# Shaping a minibinder against APE_2336a

Our target is APE_2336a, a UPF0147 family protein from Aeropyrum pernix. The site is a largely helical surface near its C-terminus, together with a neighboring loop and the N-terminal tail.

Target sequence: MAMNLPADNEGKIKLAMSILVTIINDTGVPRNIRRAAANALTHLRDPRLSPAVRAANAISALEEVSQDPNMPFYARTRIWQVITILETVRD

We begin with this 87-residue minibinder: SLSRREQRAKRRKAKKVLEKVKKELDKQGDGLDPKVAKYGVRMALKSPGKQQDEAIRGLIELLEDFAKEDPEIAKLVEQLEELLKEQ

Co-folded model of the target and the binder:
């Protein structure tokens, strides 16, 4: 389903978090990938960091699993969506 | 299974097709869907061996809606599907 990219950083972060929650809650996704998504979500929620730093840390967590061959196809494209959104977050 | 020479030819062909996909996606504007698909192209271009096949599978699914409206993308999807058969 096509998604519009929000114009502001907090909208972008909220959209990324909503996608991550779908991965975290999906028991069809391997545990290590769900853990990476949860770690990324934790970074996005850190109120002491700027939006761009939160996004960069979340991307790093997701990139650790981005080439896992056991990732279901639909989880892979959701992670790509999250990374693509977060790459547009700028301070 | 493919010989070493055949694997190199497959990778060169995959690179050419993926670069054409990127060019067609650049024409689709700056919305989120073409951006995500272009990220998929980047992943496929940098991924080795079996990881490339999985990235190409993900890319094909992202390209489905584009292929409905763009005959060049539809042709490129067929080429990617054929490359996936050349295990």

All structures and binding effects here come from calculation, and only experiments could confirm them. Each variant is built on, and compared with, the best design so far, which we call the parent sequence.

## 1. L62M

L62M is predicted to weaken binding. On the binder's third helix, leucine rests against target T77 and W80, and methionine reaches the same pair. Binder D33 and D65 even gain hydrogen bonds to the backbone of the target's tail, so the contacts do not explain the loss. We keep leucine.

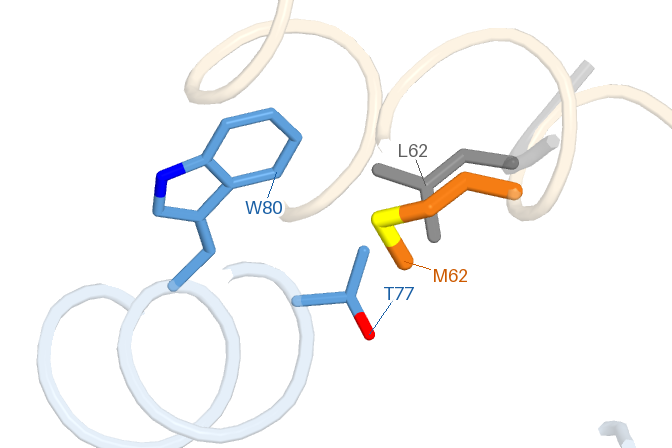
L62M beside target T77 and W80, with the old side chain in gray, the new one in orange and target residues in blue. Here and below, any dashes link polar atoms that lie close in one sampled model; the text follows the consensus of the predictions, so the two can differ.

## 2. G58S

G58S is predicted to strengthen binding. Glycine, also on the third helix, only grazes target F73, T77 and W80. Serine fits against F73, R76 and W80 and hydrogen-bonds to the F73 backbone. A small side chain plausibly fills space that glycine leaves empty. This variant becomes the parent sequence.

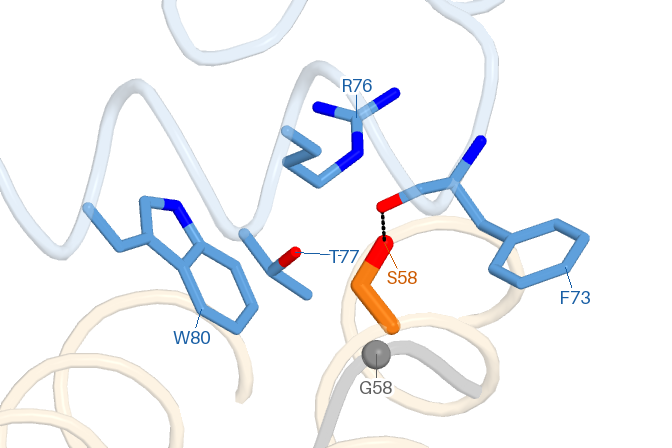
G58S with target F73, R76, T77 and W80.

## 3. Y39K

With Y39K, on the second helix, predicted binding is about the same. Lysine preserves tyrosine's contacts with target W80 and I83 and forms a salt bridge to target E87. Binder R42, however, loses its own bridge to E87, so we may simply be trading one charge pair for another. Tyrosine stays.

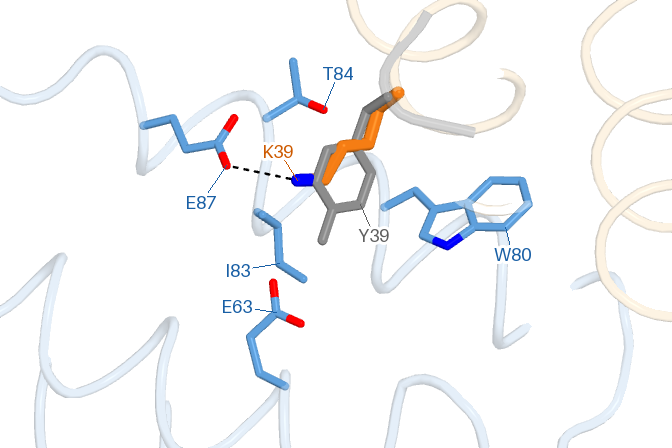
Y39K among target E63, W80, I83, T84 and E87.

## 4. Q51H

Q51H leaves predicted binding essentially unchanged. On the third helix, glutamine hardly reaches target Q67, whereas histidine hydrogen-bonds to that residue's backbone and leans on target P69. These added loop contacts bring no evident benefit, and the edit is set aside.

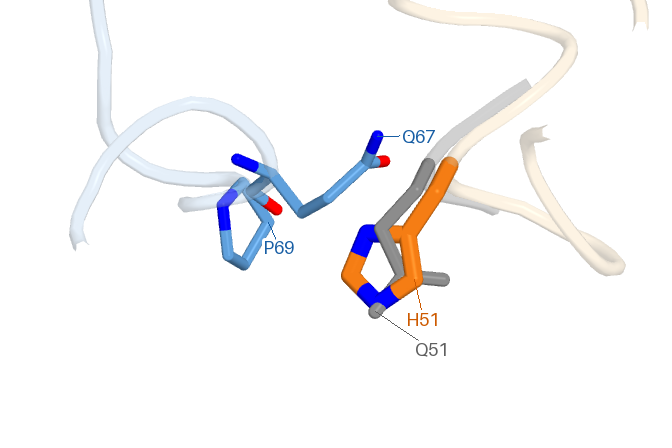
Q51H near target Q67 and P69.

## 5. Y39L

The calculation disfavors Y39L. Leucine still meets target W80 and I83, but binder A55 loses touch with W80, and binder S58 loses its hydrogen bond to target F73. Perhaps the longer tyrosine and lysine support a fit that the shorter, branched leucine disturbs. The parent sequence stands.

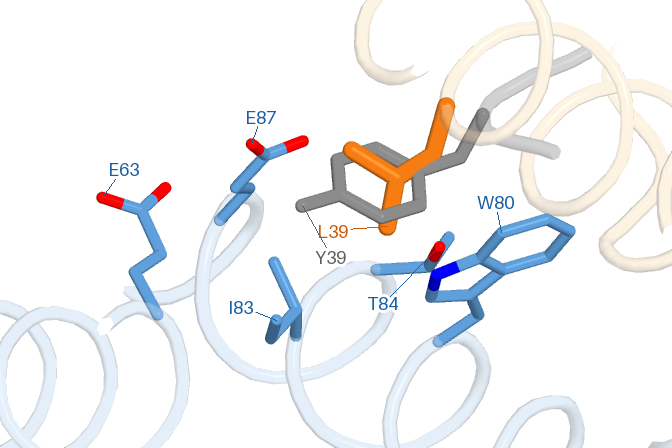
Y39L with target E63, W80, I83, T84 and E87.

## 6. D33F

For D33F, predicted binding is probably weaker. This second-helix aspartate lies against target A2, while phenylalanine contacts target M1 instead. Elsewhere, the hydrogen bond from binder S47 to target Q67 disappears. A large hydrophobic ring may gain little from the potentially mobile tip of a chain. We retain aspartate.

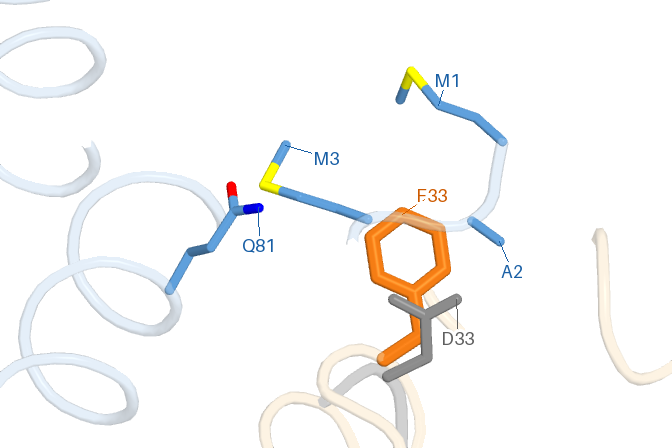
D33F alongside target M1, A2, M3 and Q81.

## 7. L32I/Y39R/M43Y/S47A

Together, L32I/Y39R/M43Y/S47A are predicted to impair binding. Arginine adds salt bridges to target E63 and E87, and the new tyrosine adds a hydrogen bond to target R76.

Now consider the costs. Isoleucine gives up target M3 and I85 while picking up T84, and alanine cannot make serine's hydrogen bond to target Q67. Binder R42 also loses its salt bridge, and binder S58 its hydrogen bond. The losses may outweigh the gains, but we cannot blame any single edit, and none is carried forward.

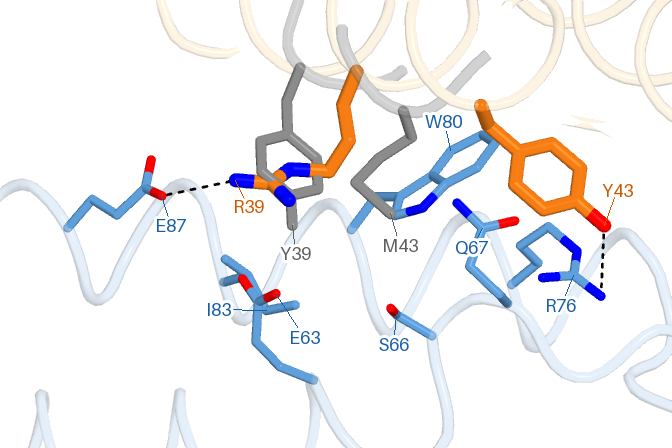
Y39R and M43Y with target E63, S66, Q67, R76, W80, I83 and E87.

## 8. V36L/Y39T/G40F/P48T

With V36L/Y39T/G40F/P48T, predicted binding is far weaker. In the parent sequence, V36 and Y39 sit against target W80, G40 just brushes it, and the binder's loop residue P48 has no lasting target contact. The variant cannot be placed reliably on the target, so we have no new contacts to interpret. Crowding around W80 is one possibility, though the edits cannot be separated. We discard them all.

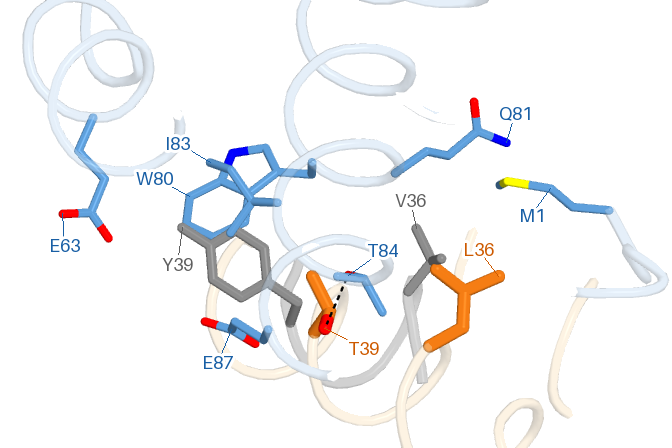
Y39T and V36L shown with target residues including W80, Q81, I83 and T84.

## 9. V36Y/Y39I/Q51N/A55W

V36Y/Y39I/Q51N/A55W is predicted to diminish binding. Each new side chain finds additional target partners: tyrosine reaches M1, isoleucine touches T84 and E87, asparagine hydrogen-bonds to S66, Q67 and R76, and tryptophan meets S66 and R76.

Yet the binder shifts position, and its L32 loses target M3 and I85. The added bulk may displace it from a better fit, although no edit is tested alone. We stay with the parent sequence.

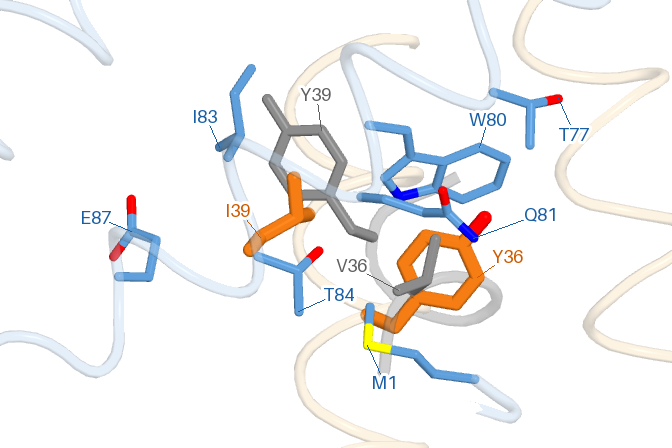
V36Y and Y39I amid target M1, T77, W80, Q81, I83, T84 and E87.

## 10. M43L

M43L is disfavored by the calculation. From the second helix, either side chain touches target Q67 and W80. With leucine, though, binder S47 loses its hydrogen bond to Q67 and binder A55 loses W80, while new contacts appear at target T84 and R76. Flexible, unbranched methionine may accommodate its neighbors better, and we keep it.

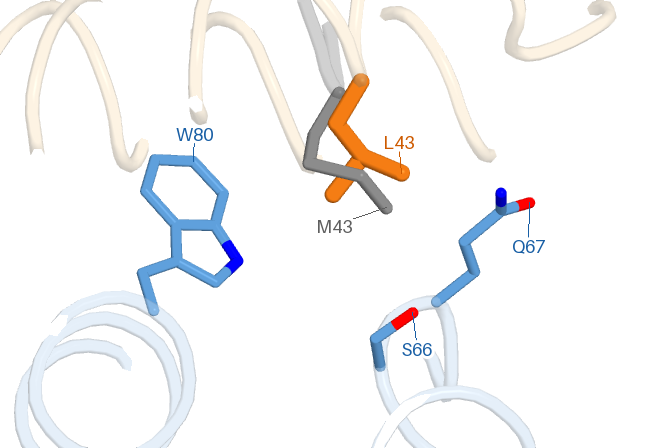
M43L next to target S66, Q67 and W80.

## 11. E54Y

E54Y is predicted to boost binding. This third-helix glutamate only skims target P69 and R76, whereas tyrosine settles against target P69 and F73. Proline and phenylalanine rings are good partners for an aromatic side chain, which likely explains the gain, even as binder S47 loses its hydrogen bond to target Q67. E54Y joins G58S in the parent sequence.

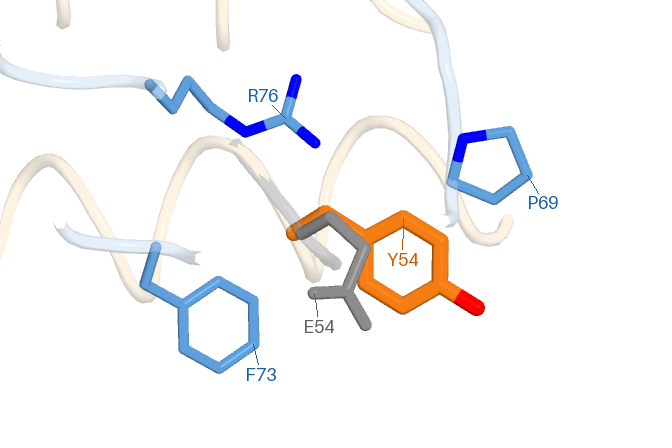
E54Y with target P69, F73 and R76.

## 12. S58T

S58T makes little difference to predicted binding. Threonine maintains contact with target R76 and W80 but lacks serine's hydrogen bond to the backbone of target F73. That suggests filling this space may matter more than the particular bond. Serine remains.

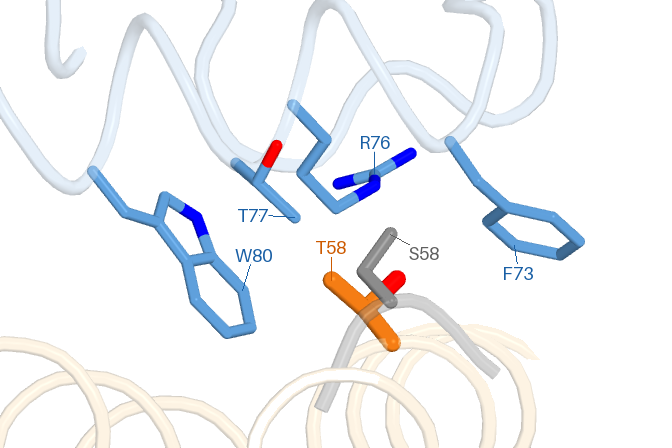
S58T beside target F73, R76, T77 and W80.

## 13. A9E/L32F/A55M/E61L

The combination A9E/L32F/A55M/E61L is predicted to improve binding. On the second helix, phenylalanine keeps leucine's contacts with target M3, L5 and I85 and adds Q81 and T84. On the third, methionine extends beyond alanine's partner, target W80, to Q67 and R76. Binder L61 nestles against target F73, Y74 and T77, which glutamate scarcely reaches. Position 9, on the first helix, has no persistent target contact before or after.

Broader nonpolar packing is the likely explanation, though we cannot divide the credit. All four edits enter the parent sequence.

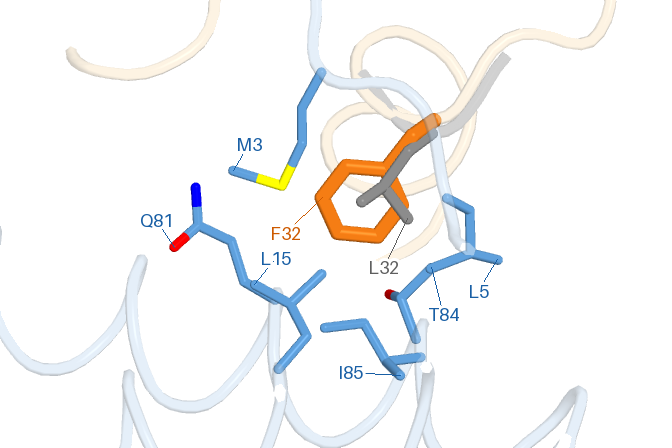
L32F among target M3, L5, L15, Q81, T84 and I85.

## 14. R57K

Predicted binding holds steady with R57K. Both third-helix side chains lie against target F73, and both are long and positively charged, so they may be interchangeable here. Binder S58 gains a hydrogen bond to target R76 without apparent benefit. We keep arginine.

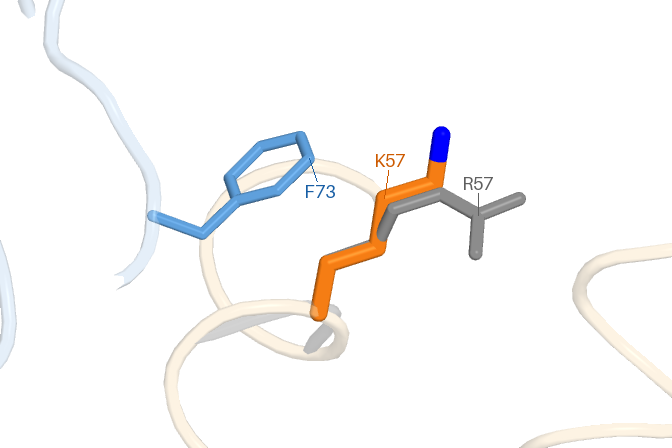
R57K beside target F73.

## The resulting design

The best design is variant 13, carrying A9E/L32F/E54Y/A55M/G58S/E61L. Its predicted binding is far stronger than that of the starting design, and its interface is modelled with confidence.

Final sequence: SLSRREQREKRRKAKKVLEKVKKELDKQGDGFDPKVAKYGVRMALKSPGKQQDYMIRSLILLLEDFAKEDPEIAKLVEQLEELLKEQ

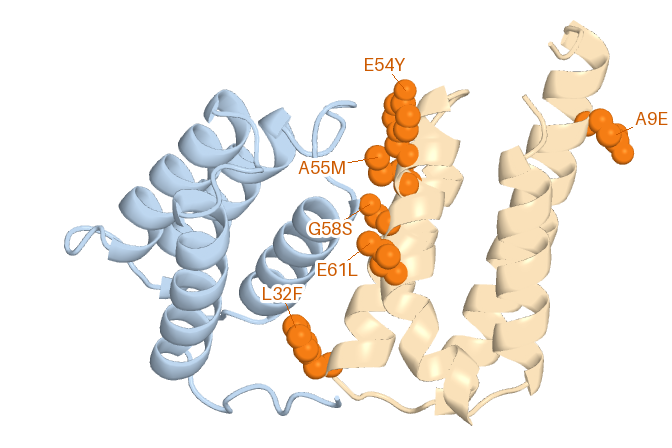
The final complex, with the target in pale blue, the binder in pale orange and side chains that differ from the start as orange spheres.

So what does this target want? The predictions favor a largely nonpolar face around target W80, supplied by binder V36, Y39, M43, M55 and L62, with a small serine or threonine at 58. Around target F73, they favor an aromatic Y54 and accept arginine or lysine at 57. As a group with M55, they also favor binder L61 beside F73 and binder F32 between the target's tail and helix.

The predictions argue against leucine at binder positions 39 and 43, methionine at 62 and probably phenylalanine at 33. They also disfavor the combinations that enlarge V36 along with other residues facing W80. Extra hydrogen bonds and salt bridges are no guarantee of a gain: what the predictions favor is filling gaps while preserving the existing fit.